Biochemist: What surface does this 80-residue minibinder cover on its target, a YdhG-like domain-containing protein?

The target sequence is: MNIDKFLENFSPKIQSLSNEVRRLILTTLPKAVEEIDISSNLIGYGITPGLKGTVFTLMPTKNHVTIGFYKGTELEDPHKLLTGTGKVHRHVKVKNIEQLSSFALINLVEEAVGAIKLRVECSMEK

The starting binder is: NNYVENDVEIAIFLFETLADGEDFEKIIKRIAEILKNPKARYLFKQYMKDDEFKKVMDGVSPELREEILSEFEKILKKYQ

Folding the sequences together gives this model.
């Protein structure tokens, strides 16, 4: 299944918003592995296939697109964009395209990419 | 391992989405699927005792709170 087929069942607004979120993710992580999780209704983005390398998730809903941040509890979040009550993951709800131009959100996405690169670098040294 | 713990993190996120009142039936079905795994059920039960769960539940109407709790009880009994 490709991404366009996955998004096909959502409204035109949510399809467009999802593709803009995809663009932001792929701009900051250009060689991301993009994996559809049909059962969870989301797309995973990571440096390797599977959960270990996951950096972001993209979950479309009826009214917004949620960006998931794997290990988001560890990210610097000075503008308090991250939500969530779990121990590890955090999320940002994107309701409109204007949010994707936000300096705060773009920096947070870049922080997540920086964090995975540091984790990989540290693992290789040990 | 990390798959089960990640599934529990997804279930917590989905619960938070229920509190928003969107896509209730679809989201409940996905949570139920995750909680088929016994370790996921155990970990999610521990989360339900956490102050963070209570904070989310305090933020919704009494009617939605009772509906969510009713569905969670059904799931947890079904997969005993």
């Amino acid at each position: 299944m490709n991404i366009d087929k996955f998004l096909e069942n959502f409204s035109p607004k949510i399809q467009s918003l999802s593709n803009e979120v995809r663009r932001l993710i792929l701009t900051t992580l250009p060689k991301a592995v993009e994996e559809i999780d049909i059962s969870s209704n989301l797309i995973g983005y990571g440096i390797t296939p599977g959960l270990k390398g996951t950096v972001f998730t993209l979950m479309p809903t009826k009214n917004h697109v949620t960006i998931g941040f794997y290990k988001g509890t560890e990210l610097e979040d000075p503008h308090k964009l991250l939500t969530g009550t779990g121990k590890v993951h955090r999320h940002v709800k994107v309701k409109n395209i204007e949010q994707l131009s936000s300096f705060a959100l773009i920096n947070l996405v870049e922080e997540a990419v920086g964090a995975i690169k540091l984790r990989v670098e540290c693992s290789m040294e040990k | 391992n990390n798959y089960v713990e990640n599934d529990v993190e997804i279930a917590i996120f989905l619960f938070e989405t229920l509190a928003d009142g969107e896509d209730f039936e679809k989201i409940i079905k996905r949570i139920a699927e995750i909680l088929k795994n016994p370790k996921a059920r155990y970990l999610f039960k521990q989360y339900m005792k956490d102050d963070e769960f209570k904070k989310v539940m305090d933020g919704v109407s009494p009617e939605l709170r009772e509906e969510i709790l009713s569905e969670f009880e059904k799931i947890l009994k079904k997969y005993q």

Structural biologist: It covers a strand surface bearing the target's Met59, Thr66 and His91, the loop from Gly84 to His89, and the helical residues Ser39, Ser40 and Leu51. The binder's first helix supplies most of the contact. All structures and outcomes here come from computational prediction rather than laboratory measurement.

Biochemist: Does the binder tolerate I12M with E22S without losing affinity?

Structural biologist: No, predicted affinity falls. Ile12, in helix 1, rests against the target's Gly86, which methionine only grazes. Binder loop position 22 makes faint contact either way, near the target's Thr61. The binder's Thr17 and Asp20 actually gain packing, so the contacts don't clearly explain the loss. The starting design remains the running best.

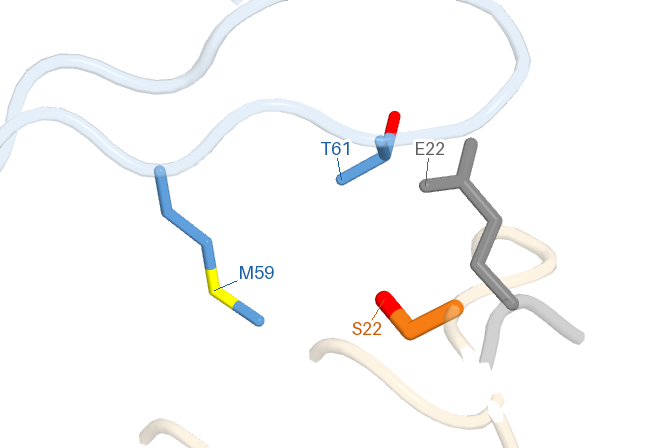
E22S near target Met59 and Thr61, with the old binder laid onto the new pose, the old side chain gray, the new one orange and target residues blue. The close-ups each come from a single predicted structure, whose polar contacts are dashed; the discussion ignores those that don't recur across predictions.

Biochemist: Hypothetically, would N6H with I10L make binding worse or better?

Structural biologist: Better, by prediction, and this becomes the running best. Both sit in helix 1. His6 keeps asparagine's contact with the target's Leu51 and trades a hydrogen bond to His89 for packing against Tyr70. Leu10 brushes the target's Ser40, as isoleucine does, and also Leu42. A ring may suit the leucine and tyrosine surface, but either mutation could be responsible.

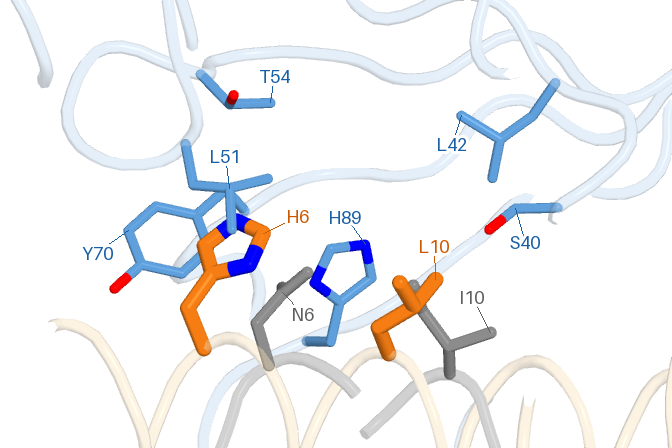
N6H and I10L among target Ser40, Leu42, Leu51, Tyr70 and His89.

Biochemist: How would you rate E9L with E52L?

Structural biologist: Most likely very harmful, with no reliable binding arrangement predicted. Glu9, in helix 1, hydrogen-bonds to the backbone of the target's Lys87, Val88 and His89, while Glu52, in helix 4, lies against Thr85. A leucine side chain cannot hydrogen-bond, so I suspect the binder loses its grip on that loop.

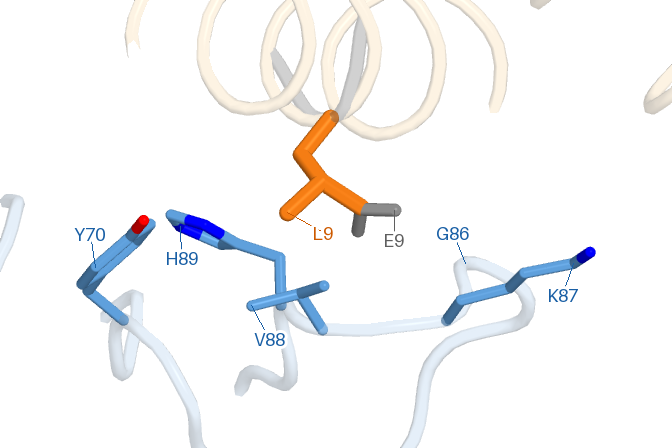
E9L laid onto the earlier design's pose, beside target Tyr70 and Gly86 through His89.

Biochemist: Does Q46E with E52G bring stronger binding than the running best?

Structural biologist: Yes, stronger binding is predicted, and both carry forward. Position 46, in helix 3, has no lasting target contact before or after, and Gly52 gives up most of glutamate's contact with the target's Thr85. The binder's Glu22 gains a hydrogen bond to the target's Thr61. The benefit may be indirect, since the mutated residues' contacts don't explain it.

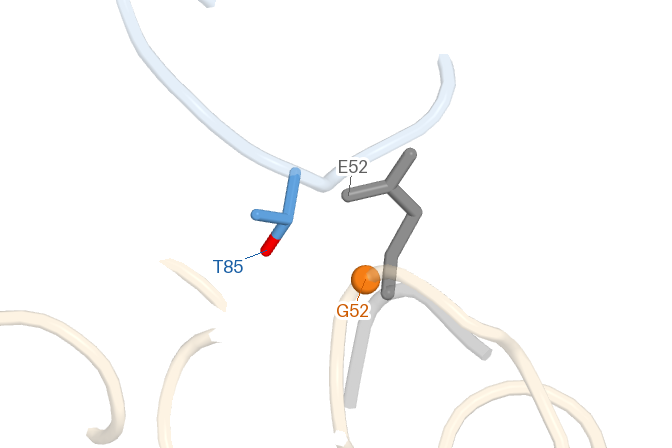
E52G beside target Thr85.

Biochemist: What happens when the binder carries L10H and E16L?

Structural biologist: Predicted binding deteriorates sharply, leaving no dependable complex. Both are helix 1 positions: in the running best, Leu10 leans on the target's Ser40, and Glu16 touches the target's Gly84 and hydrogen-bonds to the backbone and side chain of Thr85. Losing those bonds is a plausible cause, though the more polar His10 may contribute.

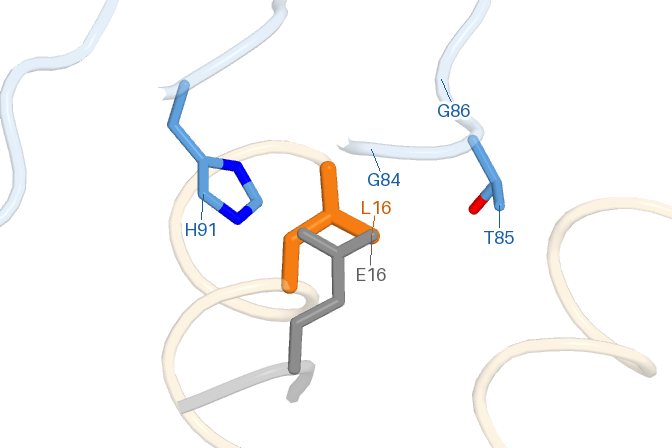
E16L near target Gly84, Thr85, Gly86 and His91.

Biochemist: Are E22K and R30K tolerated without loss of affinity?

Structural biologist: No, a large loss is predicted. Glu22 hydrogen-bonds to the target's Thr61 and Lys62 backbone, whereas Lys22 simply lies against Asn63. Arg30, in helix 2, hydrogen-bonds to the target's Ser39 and Ser40; lysine touches both but bonds only to Ser39. The binder's Glu5 and Leu10 also lose packing. Both polar attachments seem to weaken.

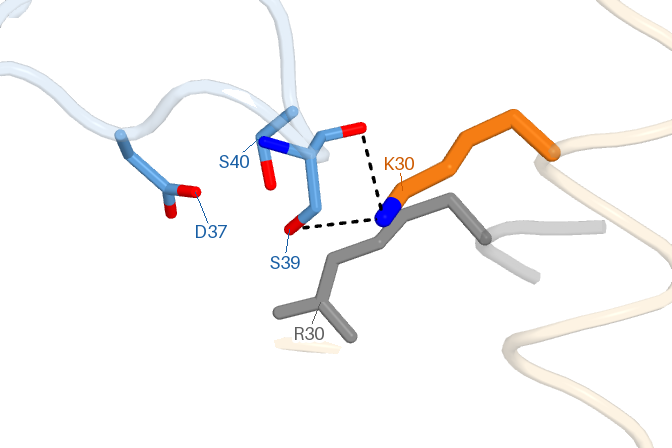
R30K beside target Asp37, Ser39 and Ser40.

Biochemist: Would L10I with Y47R make a worse binder or a better one?

Structural biologist: Much worse, as modelled. Restoring isoleucine at position 10 loses contact with the target's Ser40. Tyr47, in helix 3, both touches and hydrogen-bonds to the target's Thr85; arginine instead meets Lys87, where like charges may be unfavorable. The binder's Ile12 also comes away from the target's Gly86.

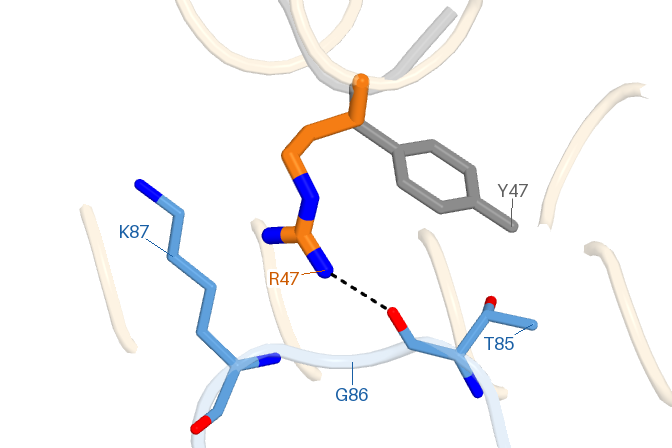
Y47R near target Thr85, Gly86 and Lys87.

Biochemist: Rate H6M with R30Y as a change to binding.

Structural biologist: Strongly harmful, the prediction suggests. Met6 reaches the target's Tyr70 and Val88 as well as Leu51, but Tyr30 covers Ser39 and Ser40 without arginine's hydrogen bonds. The binder shifts, and its Glu9 loses the bond to the target's His89 backbone. Added packing apparently fails to compensate for the lost polar contacts.

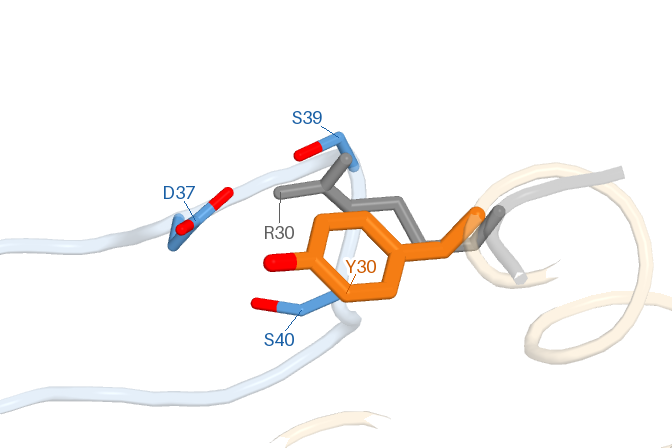
R30Y beside target Asp37, Ser39 and Ser40.

Biochemist: Does F13W with D20Q strengthen binding over the running best?

Structural biologist: No, computed binding weakens. In helix 1, Phe13 sits on the target's Met59, Thr66 and His91, and tryptophan extends that to Thr57 and Gly68. Further along, Gln20 replaces aspartate's salt bridge to the target's Lys93 with a hydrogen bond and leaves His64. The lost charge pairing or the bulkier ring could be the cost.

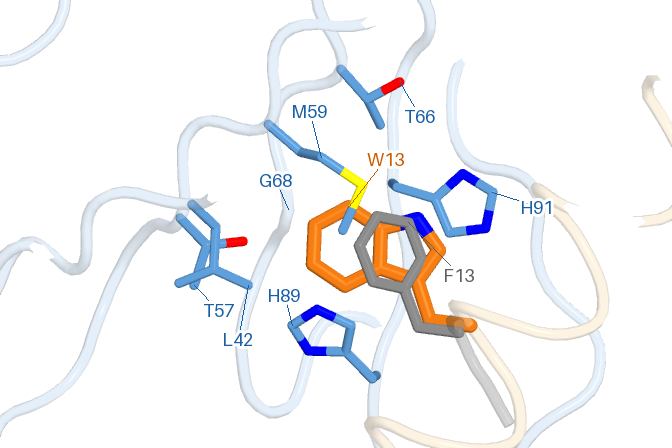
F13W among target Thr57, Met59, Thr66, Gly68 and His91.

Biochemist: What happens to binding with E9R and L10F?

Structural biologist: It is expected to deteriorate badly, and the binder cannot be placed with confidence. Arginine cannot accept hydrogen bonds from the target's Lys87 to His89 backbone as Glu9 can, and phenylalanine adds bulk where Leu10 meets the target's Ser40. Together with the E9L variant, this points toward Glu9, without isolating it.

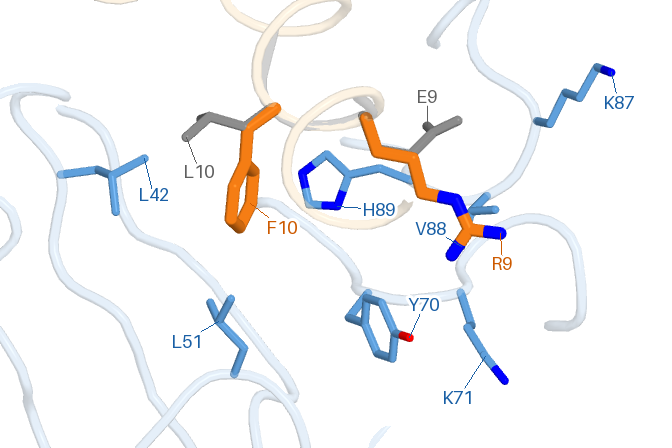
E9R and L10F laid onto the earlier design's pose, near target Leu42, Leu51, Tyr70 and Lys87 through His89.

Biochemist: Can the binder take E22Y and R30N and keep its affinity?

Structural biologist: No, modelled affinity drops steeply. Tyr22 bonds to the target's Asn41 and still touches Thr61, but gives up glutamate's bonds to Thr61 and Lys62. Asn30 holds only the backbone of the target's Ser39, probably being too short to lie across both serines as arginine does.

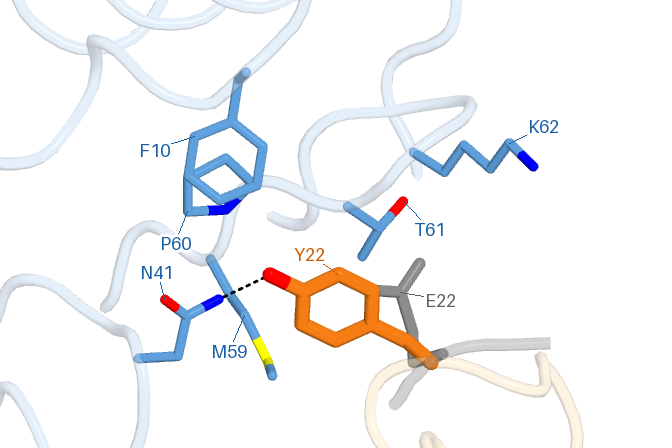
E22Y near target Asn41, Met59, Pro60, Thr61 and Lys62.

Biochemist: Hypothetically, is binding worse or better with R30K and V56I?

Structural biologist: Worse, by prediction. Ile56, in helix 4, settles against the target's Thr85, which valine only skims. Lys30 again lacks the hydrogen bond to the target's Ser40, and the binder's Leu10 and Glu22 lose packing. Arginine's broad guanidinium group may serve the serines better. The loss is milder than with E22K and R30K, hinting that Glu22 matters too.

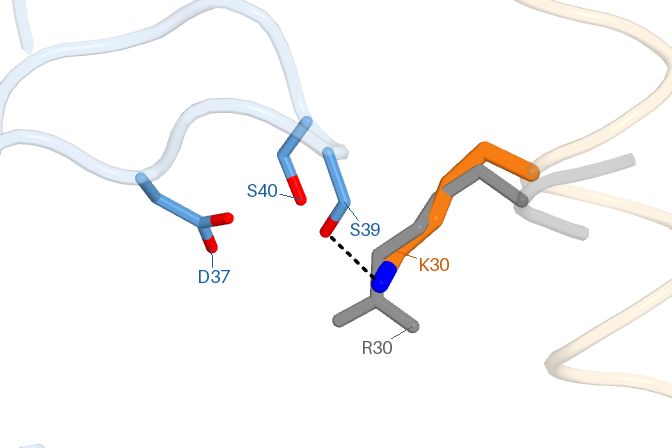
R30K with target Asp37, Ser39 and Ser40.

Biochemist: How do you rate F13V with K26Y?

Structural biologist: Very harmful to predicted binding. Val13 keeps the target's His91 but no longer reaches Met59 or Thr66. In helix 2, Tyr26 hydrogen-bonds to the target's Asn41, where lysine has no consistent partner. My inference is that valine leaves the strand surface underfilled and the new bond cannot make up for it.

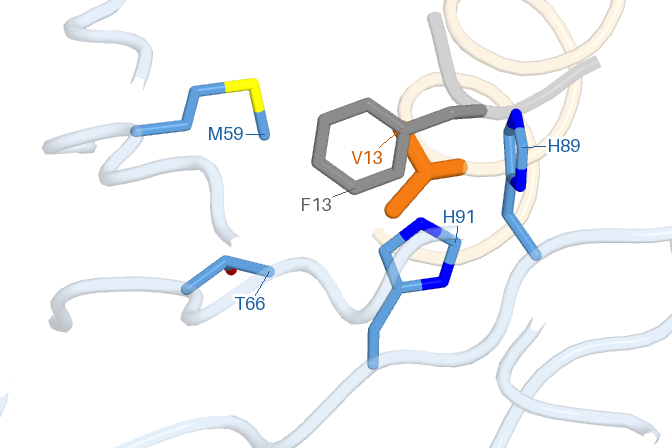
F13V among target Met59, Thr66, His89 and His91.

Biochemist: Do D23M and A40V bring stronger binding than the running best?

Structural biologist: Yes, predicted binding strengthens, making this the running best. In the binder's loop, Asp23 has no stable contact, while Met23 lies against the target's Asn41 and Thr61. Neighboring Glu22 gains packing with the target's Lys62 and a hydrogen bond to Asn63. Position 40, in helix 3, stays off the interface. Methionine's flexible reach is the visible explanation, but valine could help within the fold.

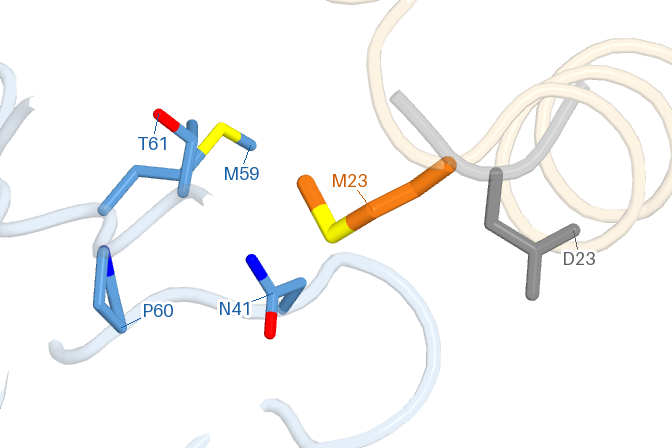
D23M beside target Asn41, Met59, Pro60 and Thr61.

Biochemist: What becomes of binding with F13N and E16K?

Structural biologist: It falls drastically in the prediction, which offers no trustworthy complex. Asparagine puts a small polar group where Phe13 covers the target's strands. Lysine reverses the charge of Glu16 and cannot accept hydrogen bonds from the target's Thr85. Either change could be enough.

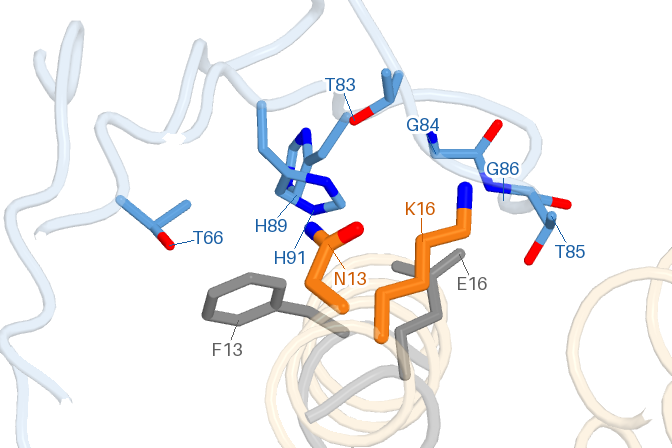
F13N and E16K laid onto the earlier design's pose, near target Thr66, Gly84, Thr85 and His91.

Biochemist: Is E16L with Y47Q tolerated without an affinity cost?

Structural biologist: No, the expected loss is large, and the binder's placement becomes uncertain. Glu16 and Tyr47 both hydrogen-bond to the target's Thr85, so this variant probably undermines that site from helices 1 and 3 at once. Both E16L variants fare similarly, which casts suspicion on the shared mutation.

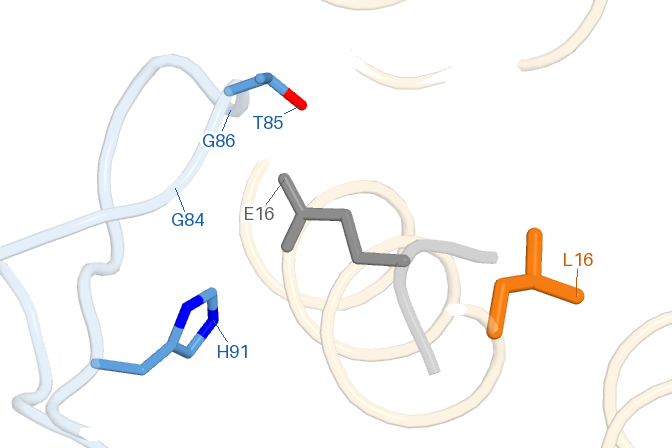
E16L laid onto the earlier design's pose, beside target Gly84, Thr85, Gly86 and His91.

Biochemist: Would F13L with M23L make binding worse or better?

Structural biologist: Neither; predicted binding is about level, and the running best stays. Leu13 keeps the target's Met59 and His91 but loses Thr66. Leu23 keeps the target's Asn41, which the binder's Lys26 now also touches, but loses Thr61. Position 13 apparently can do without a ring if its hydrophobic side chain reaches far enough.

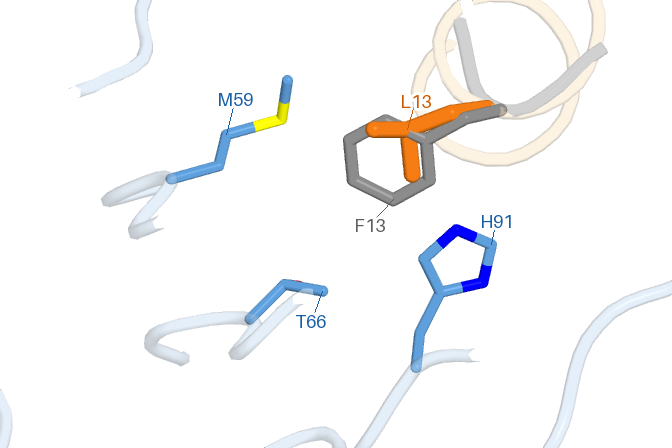
F13L among target Met59, Thr66 and His91.

Biochemist: Rate E5Q with M23Y.

Structural biologist: Most likely harmful, going by the prediction. Position 5, in helix 1, touches the target's Val88 as either residue. Tyr23 keeps methionine's contact with the target's Thr61 but not Asn41, and the binder's Arg30 loses packing against Ser40. A rigid ring may fit less well here, though the lost charge at position 5 could also matter.

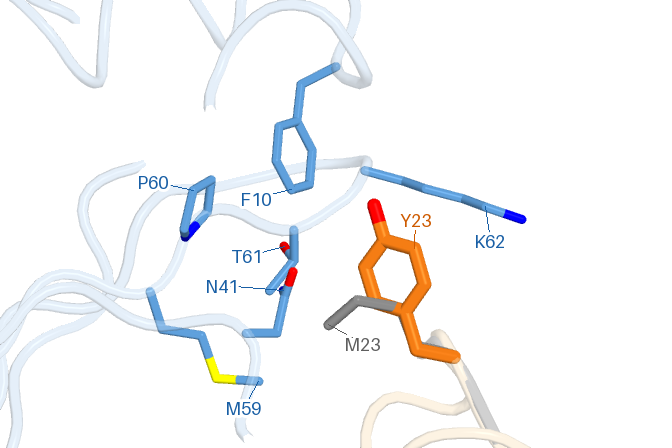
M23Y near target Asn41, Met59, Pro60, Thr61 and Lys62.

Biochemist: Does L14V with Y47F give stronger binding than the running best?

Structural biologist: No, modelled binding weakens greatly. Position 14, in helix 1, swaps glancing contact with the target's Ser40 and Met59 for an equally light touch on Leu51. Phe47, lacking tyrosine's hydroxyl, loses both bonding and packing at the target's Thr85. The binder's Glu22, Met23 and Arg30 lose contacts too. The hydroxyl may hold the ring in place, but Val14 could share the blame.

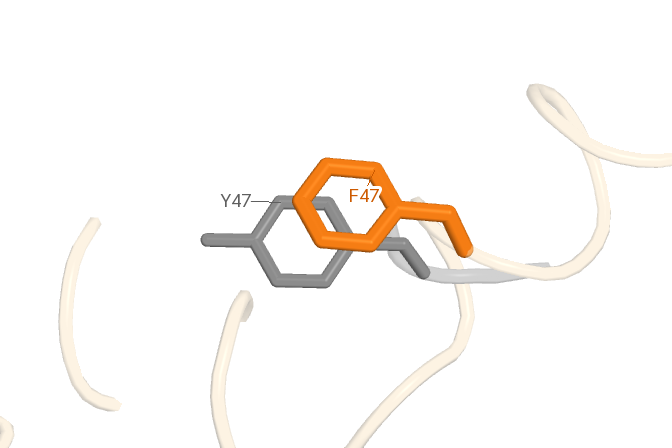
Y47F with the old binder laid onto the new pose and no target residue close enough to be drawn.

Biochemist: Which design is best overall?

Structural biologist: The one carrying N6H, I10L, D23M, A40V, Q46E and E52G. It is predicted to bind far better than the start, with a confidently modelled interface.

Its sequence is: NNYVEHDVELAIFLFETLADGEMFEKIIKRIAEILKNPKVRYLFKEYMKDDGFKKVMDGVSPELREEILSEFEKILKKYQ

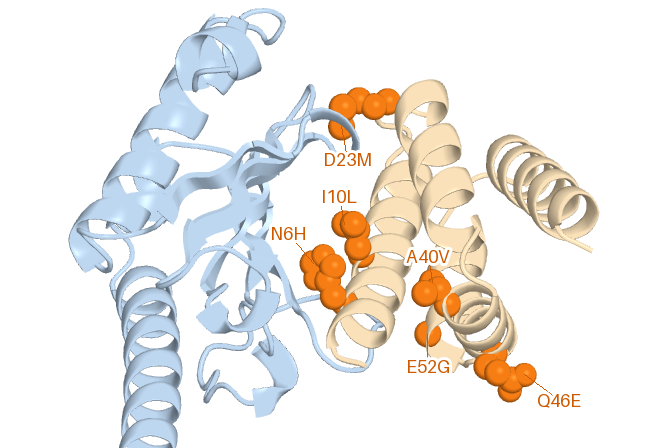
The whole final complex, with the target pale blue, the binder pale orange and side chains that differ from the start as orange spheres.

Biochemist: So what does this target want from a binder?

Structural biologist: The predictions favor a hydrophobic center surrounded by specific hydrogen bonds, although paired mutations make each assignment an inference. At the center, binder position 13 suits phenylalanine, or perhaps leucine, spanning the target's Met59 and His91. The target's loop favors binder Glu9 against the backbone of Lys87 to His89, and binder Glu16 and Tyr47 at Thr85.

Elsewhere, the favored binder offers Arg30 to the target's Ser39 and Ser40, Asp20 to its Lys93, Glu22 to its Thr61 to Asn63 loop, and a flexible, nonpolar Met23 to its Asn41 and Thr61. Binder His6 and Leu10 supply packing against the target's Leu51 and Ser40.

The predictions argue against leucine or positive charge at binder positions 9 and 16, small or polar residues at 13, replacing Arg30 even with lysine, and removing the Tyr47 hydroxyl. Extra packing tends not to pay when it costs these polar anchors.